# Designing a minibinder against a bacteriocin immunity protein

The target is a bacteriocin immunity protein from Lactobacillaceae, or possibly one domain of it. The site spans several helices and their adjoining loops, and offers both nonpolar and polar side chains.

Target sequence: MVKNREAKLNDLITSSLNDENVQNNGELTKILRNAQFKLNKGDAENIVATKLESAISTYTFTHGLKAPKSIVELSNFLQNDANKYKGFMSILTWFAN

Starting binder, 63 residues: SDYYFMGNKSQVRLYADKIRAKFGPDVKLTREELFRQDRKDLPDKEPDQARVFVDKVLKKLNK

Here is the predicted structure of the unmutated complex.
Amino acid sequence: MVKNREAKLNDLITSSLNDENVQNNGELTKILRNAQFKLNKGDAENIVATKLESAISTYTFTHGLKAPKSIVELSNFLQNDANKYKGFMSILTWFAN
Amino acid sequence: SDYYFMGNKSQVRLYADKIRAKFGPDVKLTREELFRQDRKDLPDKEPDQARVFVDKVLKKLNK
Repeated sequence: MVKNREAKLNDLITSSLNDENVQNNGELTKILRNAQFKLNKGDAENIVATKLESAISTYTFTHGLKAPKSIVELSNFLQNDANKYKGFMSILTWFAN
Repeated sequence: SDYYFMGNKSQVRLYADKIRAKFGPDVKLTREELFRQDRKDLPDKEPDQARVFVDKVLKKLNK
């Protein structure tokens, strides 16, 4: 279960790093590469996911409440993880209903 | 790949509060303010669900 989510998180990060709109965005690229580095270093998936969600939320709030499609898809996955461990509603969930 | 709306009701309200603090309490909020149309390198595309949601929030905030 946990390894399946880690593999999917890694796949979504990789897909986002291959997105042209992300590649043209230094802030998003930095956020994603930091998460990728932490996963490769062996940090726990749930911790990486929580911090990545926070970084993406901060990014979208400071950039017109919009993001590339790959980031939206990644955020949908992260909301699932964050809700499981936080016990509160994710601030990112409504867009992807 | 295009940029899509990504935010929630609370974020939209906080963003609107910041805009009105800067430009006055009566400024009319538009989708252009939310997506910063002055960024010509970022085309805006929205799924129908996001567009309907944003329009509903803006209608409430502009009352």

Nothing here is measured: the structures are predicted, and each effect on binding is a computed judgment of the modelled interface. Every round alters the working design, the best so far, and is compared with it.

## Round 1

Q: Binder Asn8 lies in the loop before helix 1. What does N8F do?

A: Predicted binding is weaker, so the starting design stays. Asn8 only grazes target Ile91, and with phenylalanine there the binder cannot be placed reliably. A bulky ring may not fit this loop, though so faint a contact explains little.

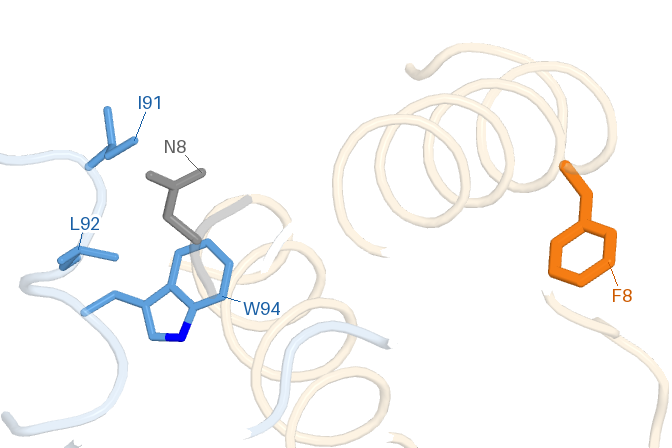
N8F is shown near target Ile91, Leu92 and Trp94, with the old side chain gray, the new one orange and target residues blue. Only one of the repeated predictions is pictured each time, with dashes for its possible hydrogen bonds; the text counts only contacts that most of the models share.

## Round 2

Q: How does L42Y, in the loop after binder helix 2, fare?

A: It is favored by the calculation and joins the working design. Leu42 has no lasting contact with the target, whereas tyrosine rests against target Gly64 and Leu65, probably thanks to its longer reach. The binder also shifts: its Asp2 backbone hydrogen-bonds to target Asn21, and its Asn8 bonds to target Ser75 and leans on Gln79.

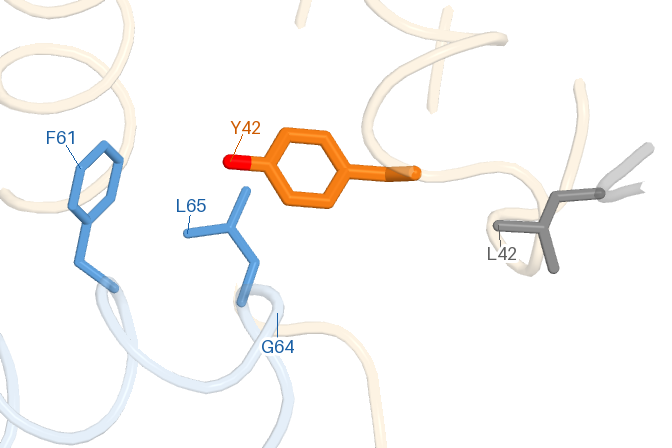
L42Y is shown with target Phe61, Gly64 and Leu65.

## Round 3

Q: K45I changes the same binder loop, and K63Q the last residue of the chain. What is their joint effect?

A: The variant is expected to be a much stronger binder, and both substitutions are kept. Lys45 merely brushes target Leu65, while Ile45 packs against target Lys66. Isoleucine plausibly suits that lysine's hydrocarbon stem and avoids charge repulsion. Binder position 63 has no stable contact in either form, but neither substitution is tested alone, so the credit belongs to the pair.

New hydrogen bonds link binder Gln11 to target Thr60, binder Tyr42 to the target Phe61 backbone, and the binder Asp44 backbone to target Lys66. Binder Asp2 loses its bond to target Asn21, and binder Gln11 its bond to the target Ser57 backbone.

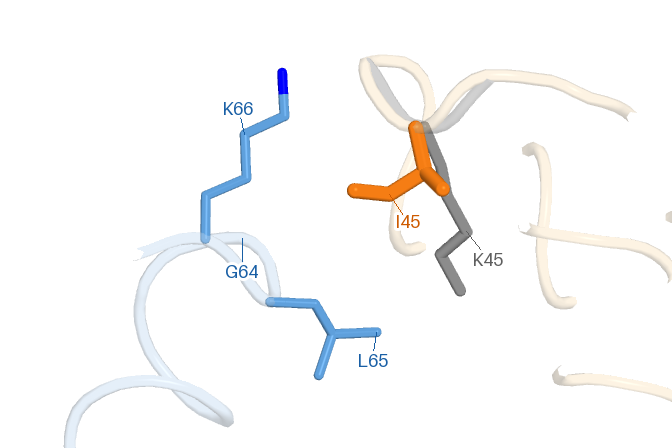
K45I is shown beside target Gly64, Leu65 and Lys66.

## Round 4

Q: What follows from M6Y in the binder's opening loop together with K18W in helix 1?

A: The pair is predicted to be very harmful and is dropped. Met6 nestles among target Thr60, Val72 and Ser75, with a backbone-to-backbone hydrogen bond to Leu65, while binder Lys18 lies against target Phe61. The variant has no dependable placement. A rigid ring may not fit where flexible methionine does, although the tryptophan could also be responsible.

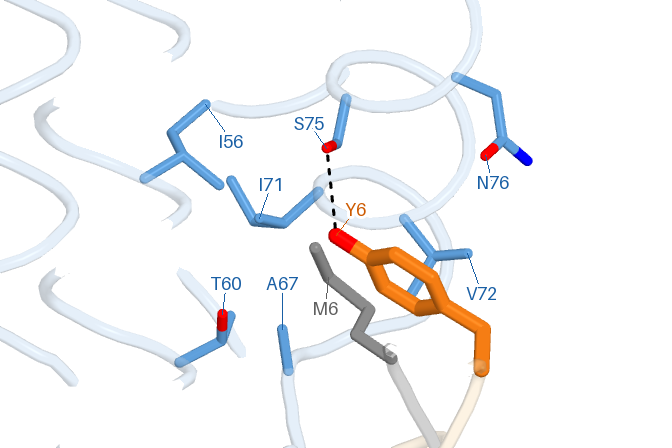
M6Y is shown among target residues including Thr60, Val72 and Ser75.

## Round 5

Q: What happens when Q11F puts a ring on binder helix 1?

A: Predicted binding is much weaker, and glutamine stays. Gln11 hydrogen-bonds to target Ser57 and Thr60 and touches Leu65. Phenylalanine packs against target Thr60, Phe61 and Leu65 but cannot form those bonds. The binder shifts, and although its Asp2 and Tyr3 find new contacts, Tyr3 loses its packing against target Lys66, Ala67 and Pro68. The ring seems to fit only by disturbing the opening loop.

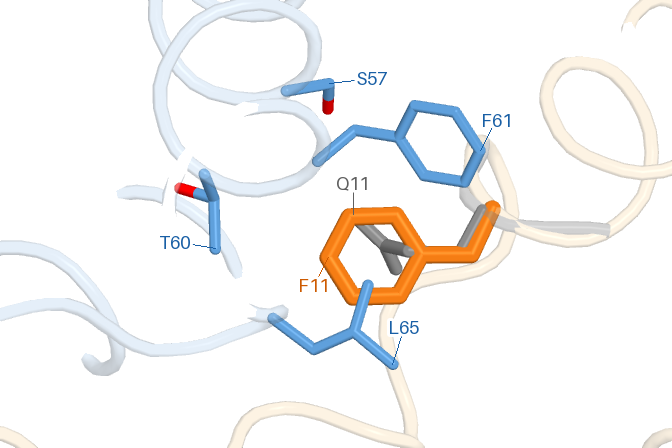
Q11F is shown with target Ser57, Thr60, Phe61 and Leu65.

## Round 6

Q: How does the binder respond to M6E in its opening loop plus K9L at the start of helix 1?

A: The combination is strongly disfavored by the calculation and is set aside. Met6 sits against target Thr60, Val72 and Ser75, whereas binder Lys9 only skims target Gln79 and Asn97. No trustworthy arrangement emerges for the variant. Burying a charge beside target Val72 is a likely cost, but the effect of K9L cannot be separated out.

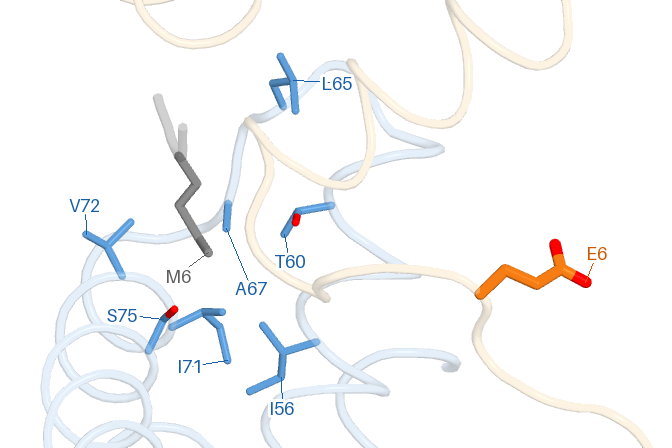
M6E is shown among target residues including Ile56, Thr60, Ile71 and Val72.

## Round 7

Q: What does N8Y do in the loop leading into binder helix 1?

A: This variant is expected to be a far weaker binder, so asparagine remains. In the working design, Asn8 hydrogen-bonds to target Ser75 and rests on Gln79. With tyrosine, the binder's position becomes uncertain. Both rings tried here fare poorly, which suggests that the position needs a small side chain.

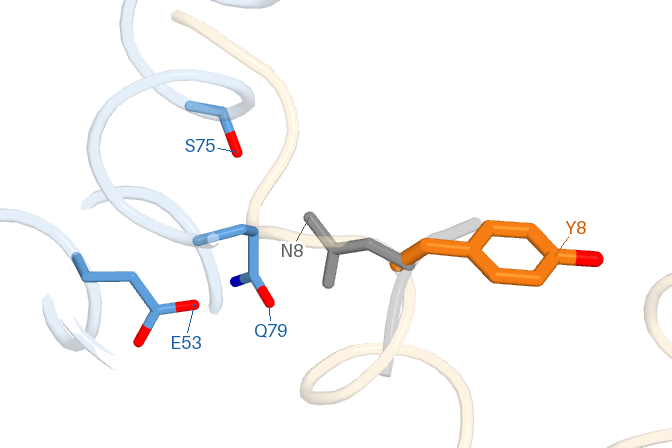
N8Y is shown near target Glu53, Ser75 and Gln79.

## Round 8

Q: F53R exchanges a ring for a positive charge in binder helix 3. With what result?

A: It is predicted to be very harmful and is not kept. Phe53 packs against target Leu65, while arginine instead meets target Gly64 and hydrogen-bonds to its backbone. The binder moves, gaining some contacts but losing the bonds from its Asn8 to target Ser75 and from its Ser10 to target Glu53. The new bond apparently cannot replace nonpolar cover for the leucine.

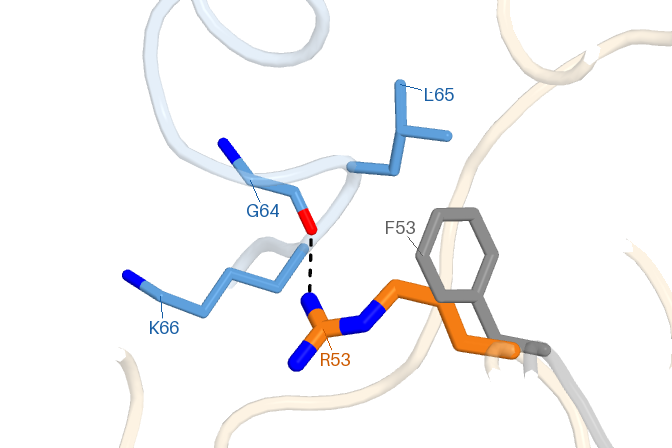
F53R is shown with target Gly64, Leu65 and Lys66.

## Round 9

Q: What comes of pairing Y3F in the binder's opening loop with Q11V in helix 1?

A: Predicted binding is about the same, and the working design is unchanged. Phe3 keeps the tyrosine's packing against target Asn21, Lys66, Ala67 and Pro68, so the ring appears to matter more than the hydroxyl. Binder Val11 touches target Ser57 and Thr60 without glutamine's hydrogen bonds, and binder Asn8 gains a bond to that serine. This hints that bulk, more than lost bonds, is the trouble with Q11F.

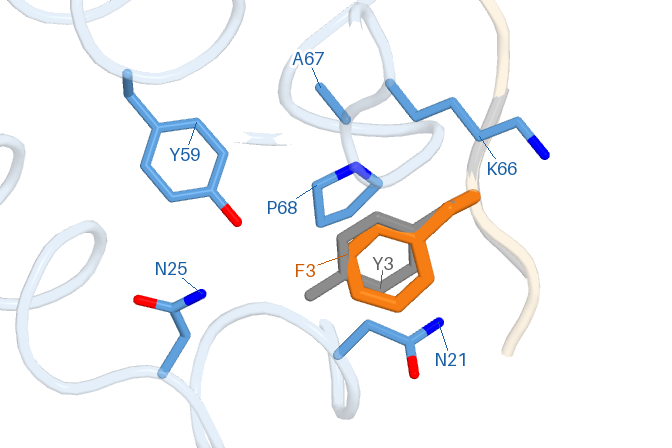
Y3F is shown with target residues including Asn21, Lys66, Ala67 and Pro68.

## Round 10

Q: How does D38F, in binder helix 2, affect the design?

A: Predicted binding is stronger, and Phe38 enters the working design. Aspartate makes no consistent contact, but phenylalanine reaches target Leu65, joining binder Tyr42 and Phe53 around it. A nonpolar ring probably shields the leucine from water better than a short, charged side chain can. The binder Asp2 backbone also regains its bond to target Asn21.

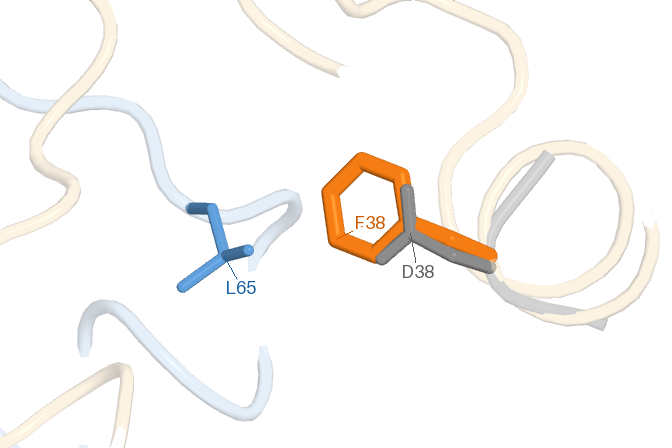
D38F is shown beside target Leu65.

## Round 11

Q: F38Y adds a hydroxyl to that same binder ring. What is the effect?

A: The substitution is heavily disfavored by the calculation, so phenylalanine stays. Both rings pack against target Leu65, and binder Gln11 even gains packing against target Thr60, so the contacts do not explain the result. One possibility is that the hydroxyl is buried without a partner.

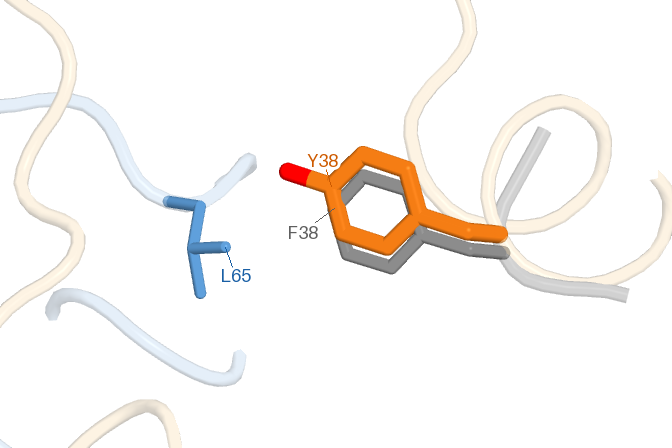
F38Y is shown next to target Leu65.

## Round 12

Q: What do M6S in the binder's opening loop and S10V in helix 1 do together?

A: They are predicted to be harmless but bring no gain, and neither is kept. Ser6 gives up methionine's packing yet retains the backbone bond to target Leu65. Binder Val10 trades serine's hydrogen bonds to target Glu53 and Gln79 for packing against Gln79. Unless the substitutions offset each other, the backbone at binder position 6 seems to matter more than filling the space beside it.

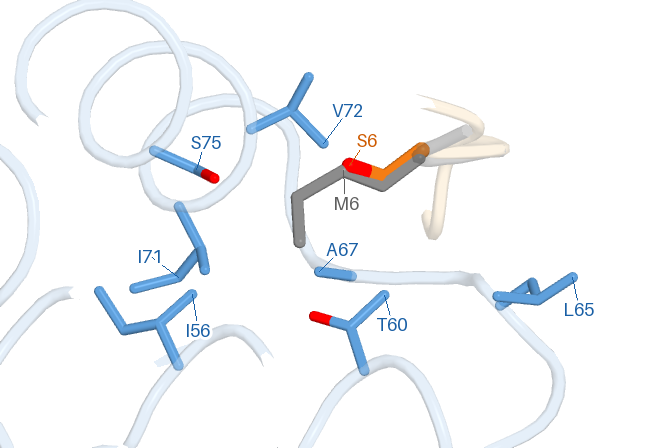
M6S is shown among target residues including Thr60, Leu65, Val72 and Ser75.

## Round 13

Q: How does K18Y, in binder helix 1, fare?

A: Predicted binding is essentially unchanged, and lysine stays. Either side chain lies against target Phe61, suggesting that lysine's hydrocarbon stem serves as well as a ring here. That tolerance also points toward M6Y as the problem in round 4, though tryptophan is larger than tyrosine.

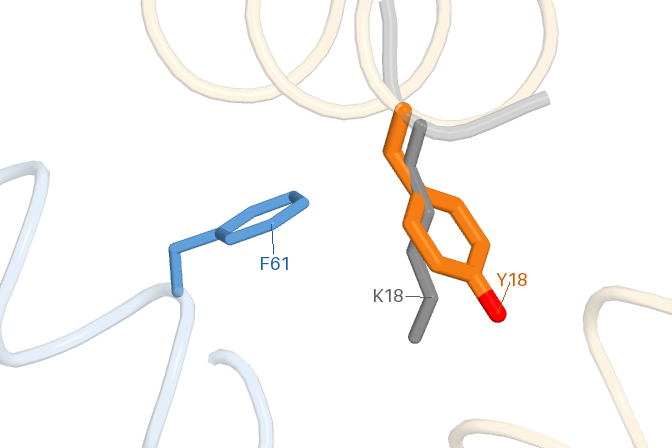
K18Y is shown beside target Phe61.

## Round 14

Q: L14G removes a side chain from binder helix 1. What follows?

A: The variant is expected to be a weaker binder and is discarded. Leu14 packs against target Ser57 and Phe61, while glycine scarcely reaches Phe61. Among other rearrangements, binder Tyr15 loses contact with that target ring too. Reduced nonpolar cover is a likely cause, and glycine may also loosen the helix.

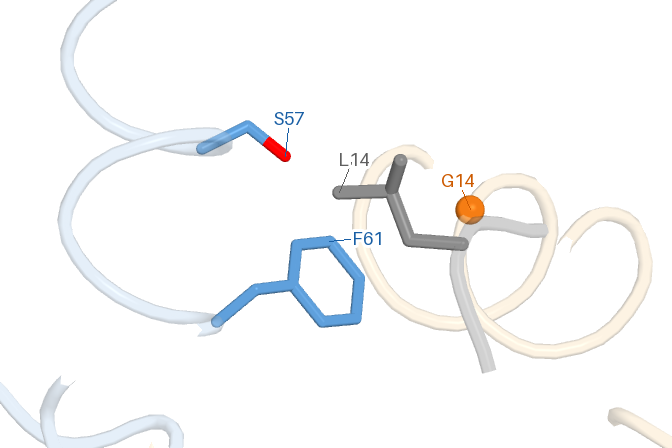
L14G is shown with target Ser57 and Phe61.

## Round 15

Q: What is the outcome of K9H in binder helix 1 combined with Y42R in the loop after helix 2?

A: Predicted binding is far weaker, and neither is adopted. Lys9 hydrogen-bonds to target Asn83, whereas histidine only brushes target Gln79. Binder Arg42 preserves tyrosine's bond to the target Phe61 backbone but loses its packing against Gly64 and Leu65. That loss would fit the value of the ring in round 2, although K9H may contribute.

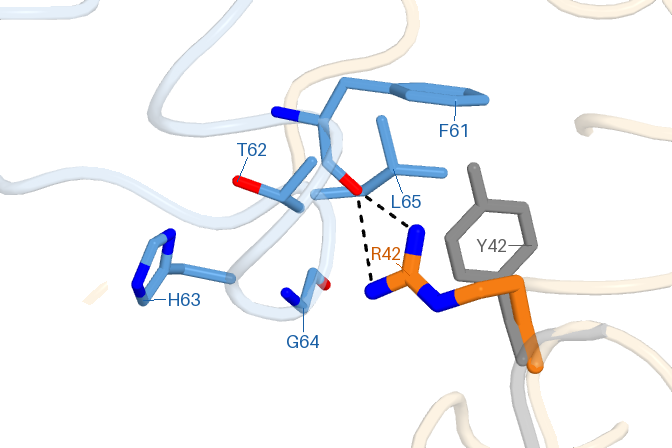
Y42R is shown along the target stretch from Phe61 to Leu65.

## Round 16

Q: What does K56H do in binder helix 3?

A: It is predicted to be neutral, so the working design keeps lysine. Lys56 has no persistent contact, while histidine touches target Phe88. Meanwhile the binder Asp2 backbone loses its bond to target Asn21. The two changes may cancel, or both may be minor.

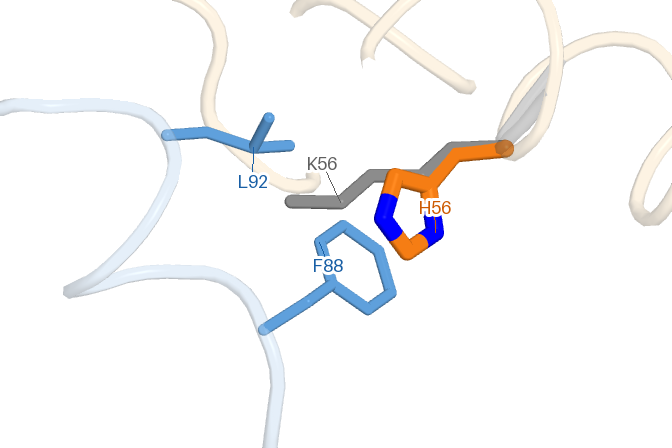
K56H is shown near target Phe88 and Leu92.

## Round 17

Q: Y15D places an acidic residue in binder helix 1. How does the design respond?

A: The substitution is predicted to be very harmful, and tyrosine stays. Tyr15 rests against target Phe61, and with aspartate the binder has no reliable position. A short, charged side chain is presumably a poor partner for that nonpolar ring.

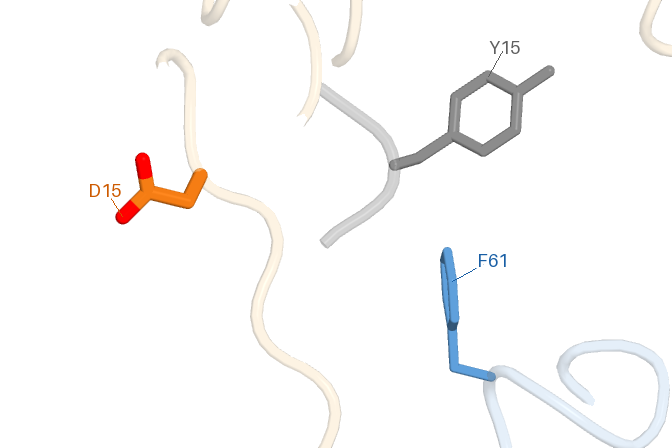
Y15D is shown beside target Phe61.

## The final design

The best design overall carries D38F, L42Y, K45I and K63Q. Its interface is modelled with confidence, and its predicted binding is much stronger than that of the starting design.

Final sequence: SDYYFMGNKSQVRLYADKIRAKFGPDVKLTREELFRQFRKDYPDIEPDQARVFVDKVLKKLNQ

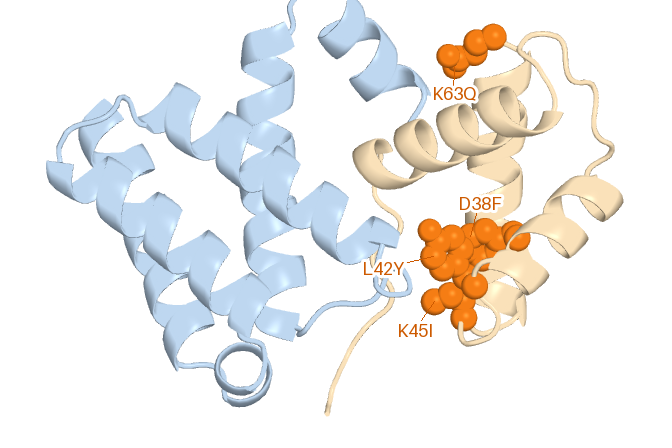
The whole final complex is shown with the target pale blue, the binder pale orange and the side chains that differ from the start as orange spheres.

## What this target wants from a binder

The predictions favor nonpolar cover for target Leu65 and Phe61. Binder Phe38, Tyr42 and Phe53 surround the leucine with rings, while binder Leu14 and Tyr15 cover the phenylalanine, joined by lysine or tyrosine at position 18. Binder Ile45, against target Lys66, is favored in combination with Gln63.

The binder's opening loop adds backbone hydrogen bonds from Tyr4 and Met6 to target Ala67 and Leu65. In that part of the binder, the calculation prefers asparagine to a ring at position 8. Within paired substitutions, it accepts phenylalanine at 3, serine at 6 and valine at 10 and 11.

The predictions argue against rings at binder positions 8 and 11, tyrosine at 38, glycine at 14, aspartate at 15 and arginine at 53. Tyrosine or glutamate at 6 and arginine at 42 also look unfavorable, though each is seen only alongside another substitution.